Scientist: How does a nanobody grip a helical surface where greasy leucines and a methionine lie among serines, threonines and charged side chains? That is the problem posed by this bacterial DUF1844 domain-containing protein.

The target sequence is: MSESSTNKDCATKAQDTDKAAEKNSCQLPEITFSTFILSLASSTLVQLGEVPNPVSGVIEPNPELAKHAIDTLAMLEEKTRKGLDENEKQMLHSLLYELKMKYVCLCDKLNNA

The starting nanobody is: QLQLVESGGGLVQAGGSMRLSCAASGSIIFSTMGWHRQAPGKQRELVAAIVGVDTEYDDSVKGRFTISRDNTKNTVYLQMNSLKVEDTAVYYCARSLYPNYPYIYWGQGTQVTVSS

The predicted pose of the binder on its target:
């Protein structure tokens, strides 16, 4: 499969090297469904190589851990289906969709290297 | 590069309405997005924030302002109704990439002036 290099999802990633950023004052977020799920989704972004590892500061993709994290979120979607309101269902579905797309792109990139 | 571009500010009469927009580079569905404001001689204060399906508002704007976002456009909005002279400030878009991310990214700000 040959992909054009312009504006493909696989070629697009955010990288935090902007020194204009202000250091965030460290506070634990309130625990809600949103903050818990986004914490898991954010860890998955690290494993997908979409953002730097916050400890090491470097991009370190790990497709096996990324798949494990995505499977965890998918299991949570299934187990919580009855308890979520419609907005929460849409949020989790959209996060999973985007993470799964990034996983496919990562695996494709690694397979063609 | 993480860039935030605010638009929509200007002059409005008290009692009027205005909508601010903040376009982000890259997907915002993982992020905490927010609006802060700074009036002359005052500290920057949180106005509204959105994370996932959760929203938070300063007490002074509850019932008048609404934060929302369009994840397909990577844009967050602040709808401001029943504006008061006290709402006059520079409004800043803010982004934290995900919970506990060590940095907050700020836009350049857009002036909102409410005249009586």
């Amino acid at each position: 499969m040959s992909e054009s290099s312009t504006n493909k999802d696989c070629a697009t990633k955010a990288q935090d090297t902007d020194k204009a950023a202000e250091k965030n004052s460290c506070q634990l977020p309130e625990i809600t469904f949103s903050t818990f799920i986004l914490s898991l989704a954010s860890s998955t972004l690290v494993q997908l190589g979409e953002v730097p590892n916050p400890v090491s500061g470097v991009i370190e993709p790990n497709p096996e851990l990324a798949k494990h994290a995505i499977d965890t979120l998918a299991m949570l979607e299934e187990k919580t289906r009855k308890g979520l309101d419609e907005n929460e269902k849409q949020m989790l579905h959209s996060l999973l969709y985007e993470l799964k797309m990034k996983y496919v792109c990562l695996c494709d990139k690694l397979n063609n290297a | 590069q993480l860039q935030l571009v605010e638009s929509g500010g200007g002059l409005v009469q008290a009692g009027g309405s205005m909508r601010l927009s903040c376009a982000a580079s890259g997907s915002i569905i993982f992020s905490t997005m927010g609006w802060h404001r700074q009036a002359p001689g005052k500290q920057r204060e949180l106005v509204a924030a959105i994370v996932g399906v959760d929203t938070e508002y300063d007490d002074s704007v509850k019932g008048r302002f609404t934060i929302s976002r369009d994840n397909t456009k990577n844009t967050v909005y602040l709808q401001m109704n029943s504006l008061k002279v006290e709402d006059t400030a520079v409004y800043y878009c803010a982004r934290s990439l995900y919970p506990n991310y060590p940095y907050i990214y700020w836009g350049q700000g857009t002036q909102v002036t409410v005249s009586s």

Colleague: It has to cover nonpolar patches without stranding polar groups. All the structures and binding effects we discuss are predicted, not measured. Numbering runs sequentially along each chain, with no antibody scheme, and each candidate is compared with the template, the best design so far.

Scientist: Take F30M, in the binder's CDR1. Phe30 rests against target Ala41, Leu45, Leu95, Glu98 and Leu99. What does methionine do?

Colleague: The modelled interaction gets weaker. Met30 keeps those partners except Glu98, and the binder shifts, trading contacts elsewhere. A flexible chain probably fills this largely hydrophobic patch less well than a ring.

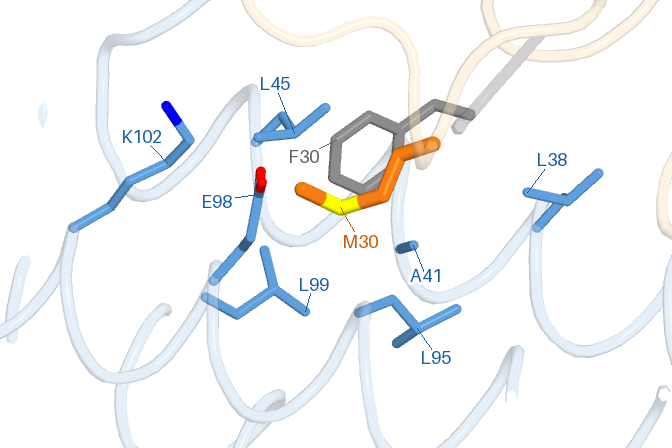
F30M among target Ala41, Leu45, Leu95, Glu98 and Leu99, with the old side chain gray, the new one orange and target residues blue. The close-ups each come from a single predicted structure, whose polar contacts are dashed; only those that persist from model to model count as bonds in the text.

Scientist: In CDR3, Asn100 touches target Pro29. What about N100G?

Colleague: The modelled interaction is about as strong as before. The binder shifts and Gly100 has no lasting contact, which suggests that the asparagine contributes little. The template keeps Asn100.

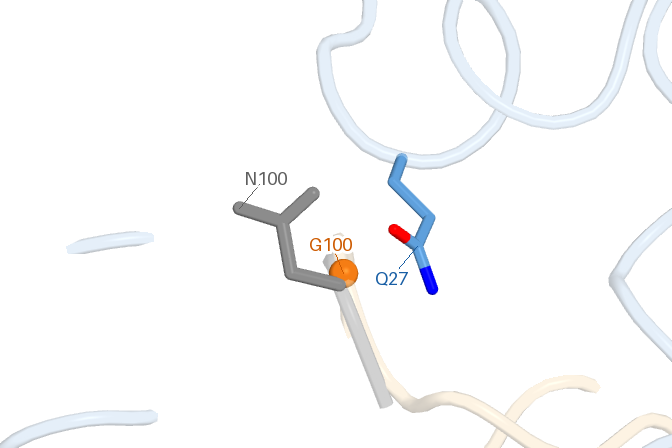
N100G near target Gln27, with the old binder laid onto the new pose.

Scientist: Asp54, in CDR2, lies against target Thr32 and hydrogen-bonds to it. How does D54N fare?

Colleague: The modelled interaction gets much weaker, and the binder cannot be placed reliably. Asparagine is similar in size but neutral, so the carboxylate, a better hydrogen-bond acceptor, may be what matters.

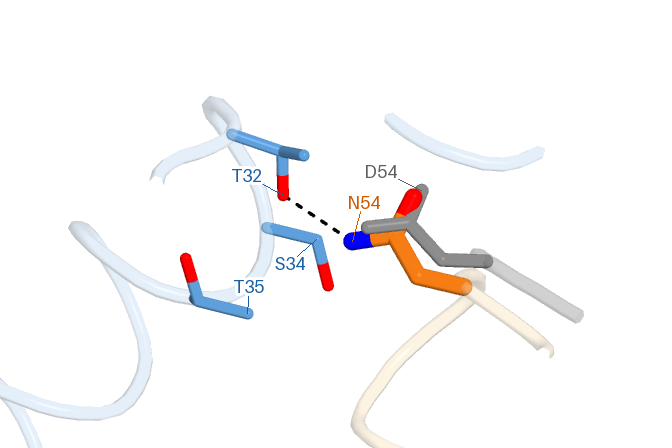
D54N beside target Thr32, Ser34 and Thr35.

Scientist: What if F30S puts serine where the binder's ring meets the target's leucines?

Colleague: That greatly weakens the modelled interaction. No dependable binding arrangement emerges, probably because a small polar group leaves the patch unfilled.

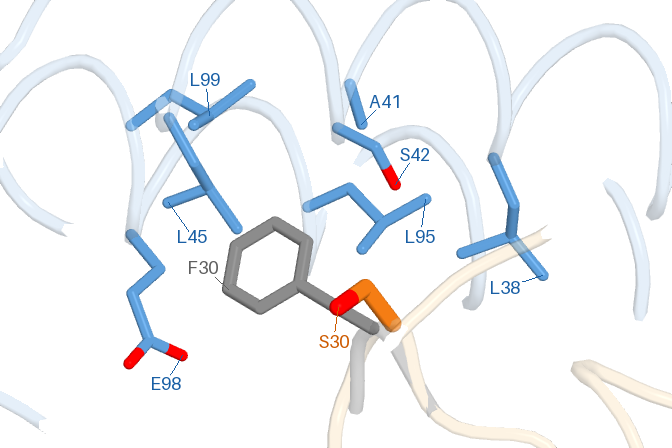
F30S laid onto the earlier design's pose, near target Leu45, Leu95 and Leu99.

Scientist: And F30N, facing those same leucines?

Colleague: Again the modelled interaction is much weaker, with the binder's position uncertain. Asparagine is larger than serine, but its amide would likely find few hydrogen-bond partners there.

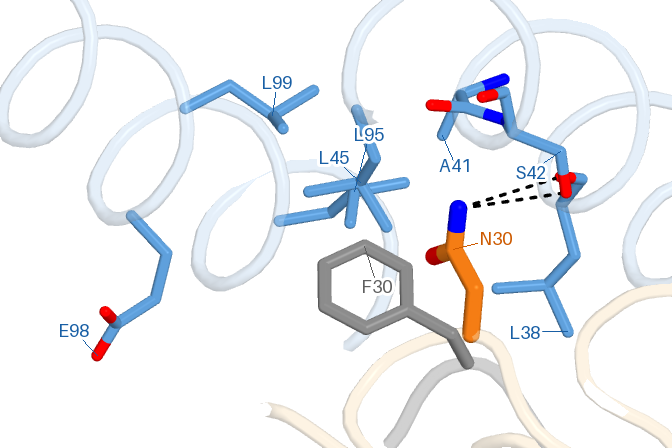
F30N with target Ala41, Leu45, Leu95 and Leu99.

Scientist: Binder Val53 sits against target Asn87, Glu88 and Met91, while its backbone hydrogen-bonds to Ser34. What follows from V53T?

Colleague: A weaker modelled interaction. Thr53 keeps those contacts and adds a hydrogen bond to Ser34, while binder Pro99 gains contact with target Ser42. The contacts don't explain the loss, though removing water from the hydroxyl may cost more than the new bond repays.

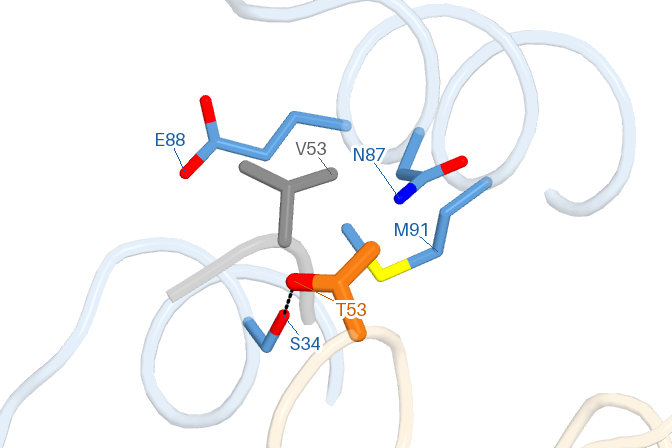
V53T among target Ser34, Asn87, Glu88 and Met91.

Scientist: Tyr101, in CDR3, makes a backbone hydrogen bond to target Asn24. What does Y101D do?

Colleague: The modelled interaction gets stronger, and this candidate becomes the template. Asp101 keeps the backbone bond. As the binder shifts, its Pro99 takes over from Tyr98 against target Ser42 and adds a backbone hydrogen bond there. The benefit may therefore come from how the loop settles.

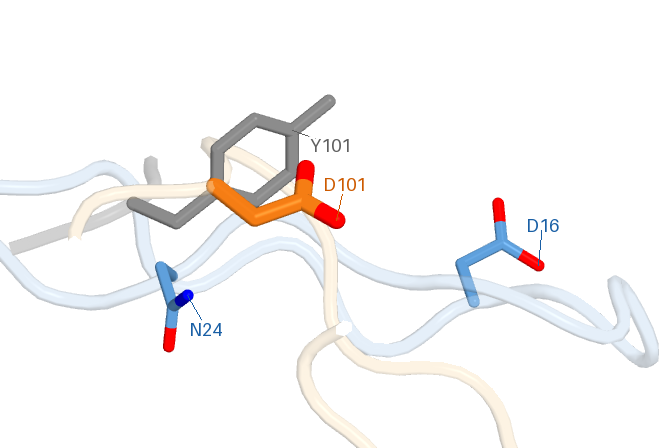
Y101D with target Asp16 and Asn24.

Scientist: So binder Pro99 now touches target Leu38 and Ser42. How about P99Y?

Colleague: It strengthens the modelled interaction, so the template now carries both Y101D and P99Y. In an adjusted pose, Tyr99 retains the backbone bond to Ser42 and lies across target Thr35, Leu38 and Ser39. The larger ring plausibly helps by covering more of that helix.

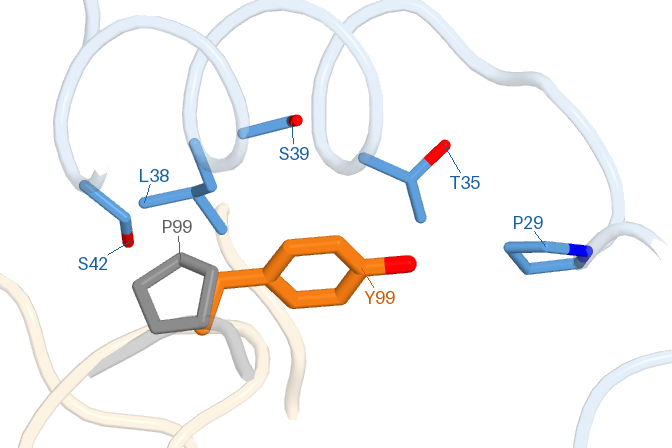
P99Y beside target Thr35, Leu38, Ser39 and Ser42.

Scientist: In this template, Phe30 reaches target Lys102 as well as its earlier partners. What happens with F30I?

Colleague: The modelled interaction becomes much weaker. The binder adopts a different pose, with Ile30 touching target Ala41 and the three leucines but neither Glu98 nor Lys102. Hydrophobicity alone seems insufficient without the ring's shape and reach.

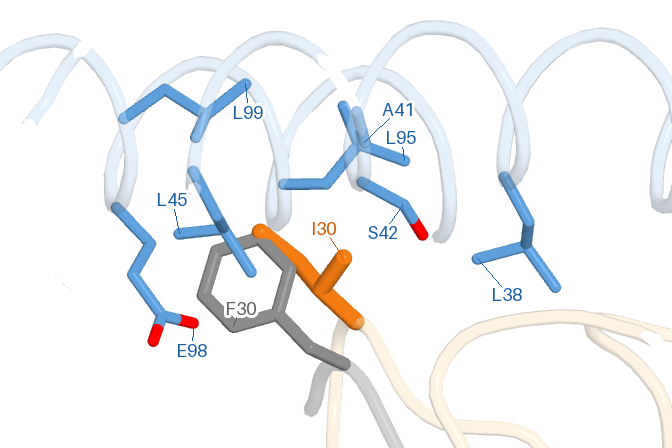
F30I among target Ala41, Leu45, Leu95, Glu98 and Leu99.

Scientist: Tyr98, in CDR3, now leans on target Val51. What if Y98F removes its hydroxyl?

Colleague: The modelled interaction is essentially unchanged, and Tyr98 stays. After some repositioning, Phe98 touches target Ser42 as well as Val51. The hydroxyl appears dispensable.

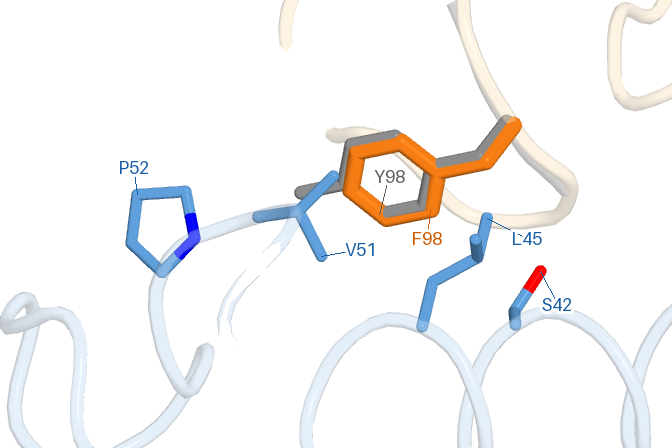
Y98F near target Ser42, Leu45, Val51 and Pro52.

Scientist: V53G removes the binder side chain that meets target Asn87, Glu88 and Met91. With what result?

Colleague: The modelled interaction gets far weaker. The binder moves, and Gly53 only grazes target Ser34. Lost packing is the likely cause, perhaps compounded by a floppier CDR2.

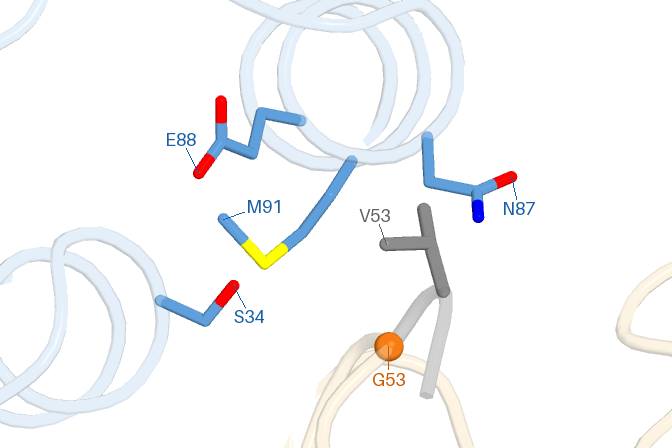
V53G with target Ser34, Asn87, Glu88 and Met91.

Scientist: Binder Phe30 touches target Glu98 and Lys102 alongside the leucines. How does F30R do?

Colleague: This candidate has a much weaker modelled interaction and no trustworthy placement. Arginine could in principle pair with glutamate, but putting its charge among leucines and near a lysine is probably too costly.

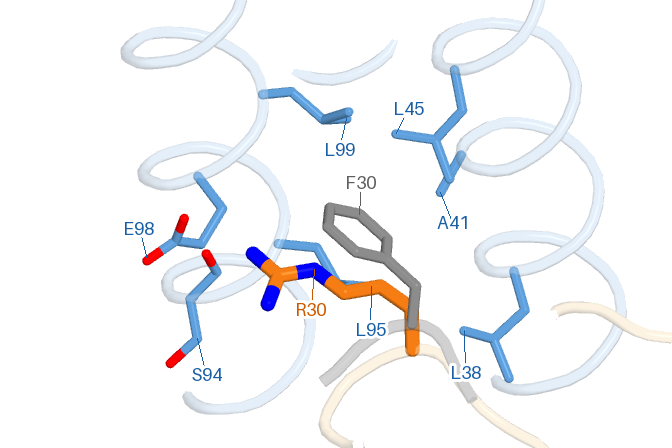
F30R laid onto the earlier design's pose, near target Leu45, Leu95, Glu98 and Leu99.

Scientist: Binder Tyr99 covers target Thr35, Leu38 and Ser39, with its backbone bonded to Ser42. What about Y99F?

Colleague: The modelled interaction holds roughly steady, so the template keeps tyrosine. Phe99 preserves those contacts and adds target Pro29, while a shift brings framework Trp106 against target Ala20. The ring, more than the hydroxyl, seems to do the work.

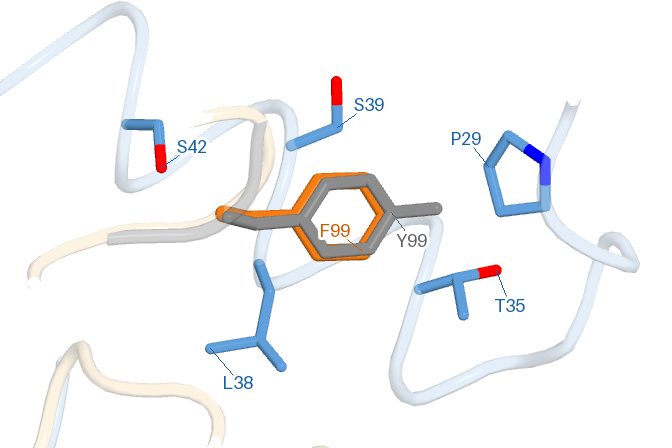
Y99F with target Pro29, Thr35, Leu38, Ser39 and Ser42, the old binder laid onto the new pose.

Scientist: Suppose F30S is made in the current template, where the ring spans the target's leucines, Ala41, Glu98 and Lys102?

Colleague: Here too the modelled interaction is much weaker. The binder shifts, and Ser30 instead touches and hydrogen-bonds to target Ser42. That bond apparently cannot replace the ring's packing.

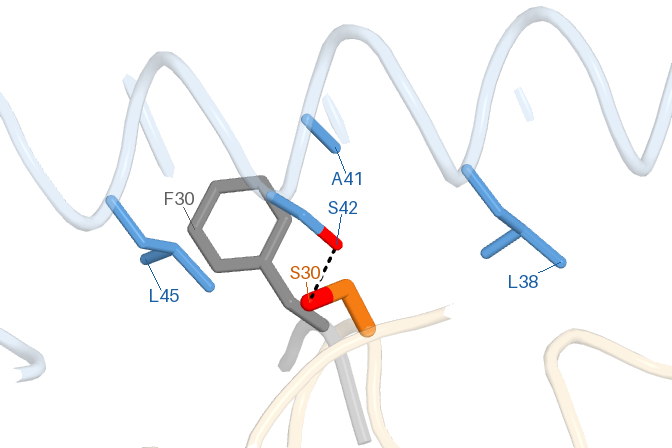
F30S near target Leu38, Ala41, Ser42 and Leu45, with the old binder laid onto the new pose.

Scientist: Met33, in CDR1, has no consistent contact with the target. What does M33W bring?

Colleague: The modelled interaction weakens. Trp33 finds no regular partner either, so contacts offer no explanation. The pose does move, perhaps because the bulky ring disturbs the binder's own packing.

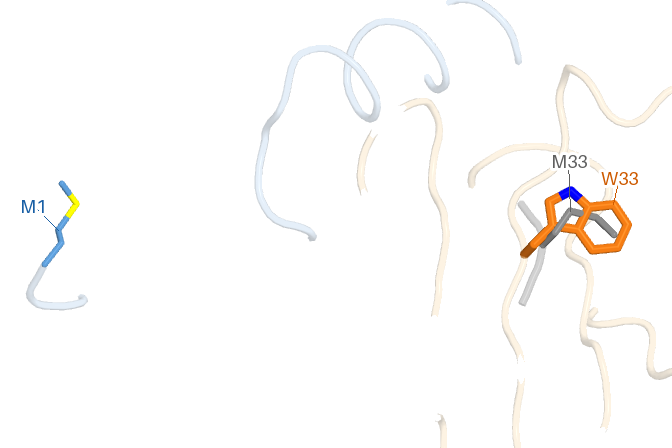
M33W with target Met1.

Scientist: And D54G, where the binder's aspartate hydrogen-bonds to target Thr32?

Colleague: The modelled interaction is far weaker. Gly54 loses Thr32 and merely brushes target Ser34, which binder Val53 now presses against in a shifted pose. Together with D54N, this suggests that the carboxylate helps anchor CDR2.

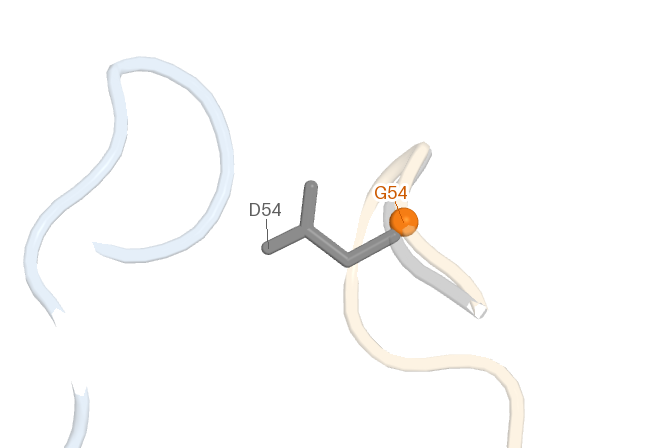
D54G with the old binder laid onto the new pose and no target residue close enough to draw.

Scientist: Ile104, in CDR3, touches target Glu22 and Asn24 in the starting design but has no persistent contact in the template. How does I104A fare?

Colleague: It makes the modelled interaction much weaker. Ala104 also lacks a steady partner, but the binder shifts: its Tyr99 loses the backbone bond to target Ser42, and its Tyr98 hydrogen-bonds to the backbone of target Pro52. Isoleucine may support the loop's shape from within.

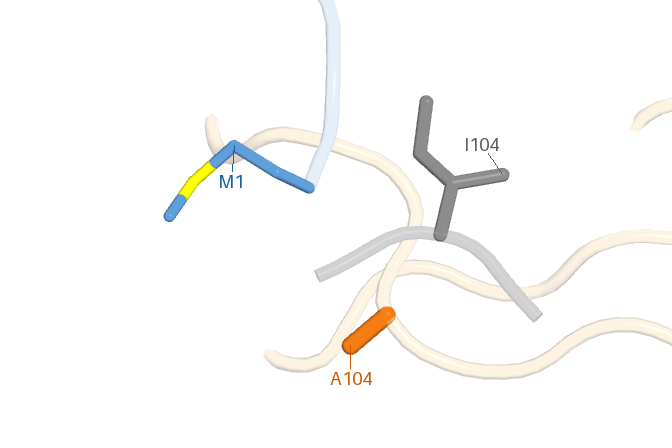
I104A with target Met1.

Scientist: The binder's own Thr32, in CDR1, makes no sustained target contact. What about T32V?

Colleague: There is little difference in the modelled interaction, and Thr32 stays. The pose shifts, but Val32 likewise has no stable contact, so a similarly sized side chain seems tolerated.

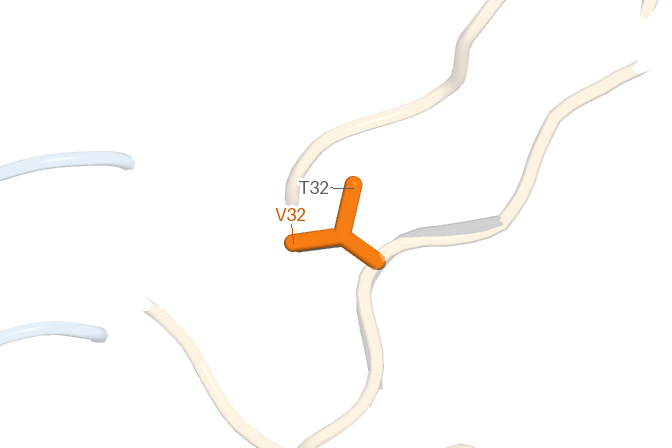
T32V with the old binder laid onto the new pose and no target residue near enough to show.

Scientist: Which candidate is best overall?

Colleague: The one carrying Y101D and P99Y. Its modelled interaction is much stronger than the starting design's, and its interface is predicted with confidence.

Its sequence is: QLQLVESGGGLVQAGGSMRLSCAASGSIIFSTMGWHRQAPGKQRELVAAIVGVDTEYDDSVKGRFTISRDNTKNTVYLQMNSLKVEDTAVYYCARSLYYNDPYIYWGQGTQVTVSS

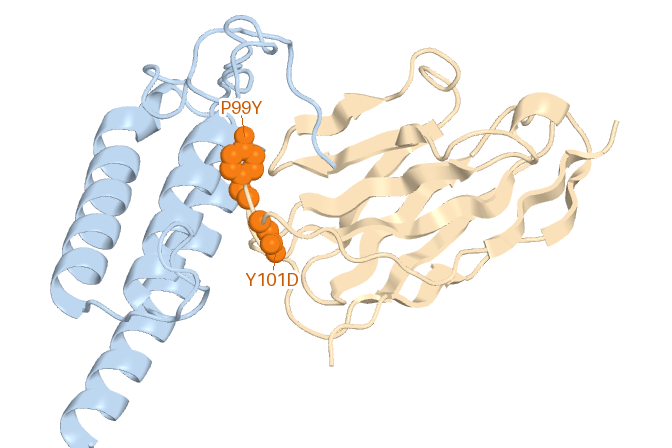
The whole final complex, with the target pale blue, the binder pale orange and the side chains changed by P99Y and Y101D as orange spheres.

Scientist: What does this target want from a binder, then?

Colleague: The predictions favor an anchor in each binding loop. In CDR1, Phe30 covers the patch around target Leu45, Leu95 and Leu99, with binder Ile29 alongside. In CDR2, nonpolar Val53 meets target Met91 and its neighbours, while Asp54 hydrogen-bonds to target Thr32. In CDR3, an aromatic residue at 99 lies along target Thr35, Leu38 and Ser39, its backbone bonded to Ser42, and another at 98 meets target Val51. Tyrosine or phenylalanine serves at either position.

They also favor binder Asp101, Ile104 and Met33, probably for indirect effects on loop shape. They disfavor aliphatic, polar or charged replacements for Phe30, threonine or glycine at 53, loss of the carboxylate at 54, tryptophan at 33 and trimming Ile104 to alanine.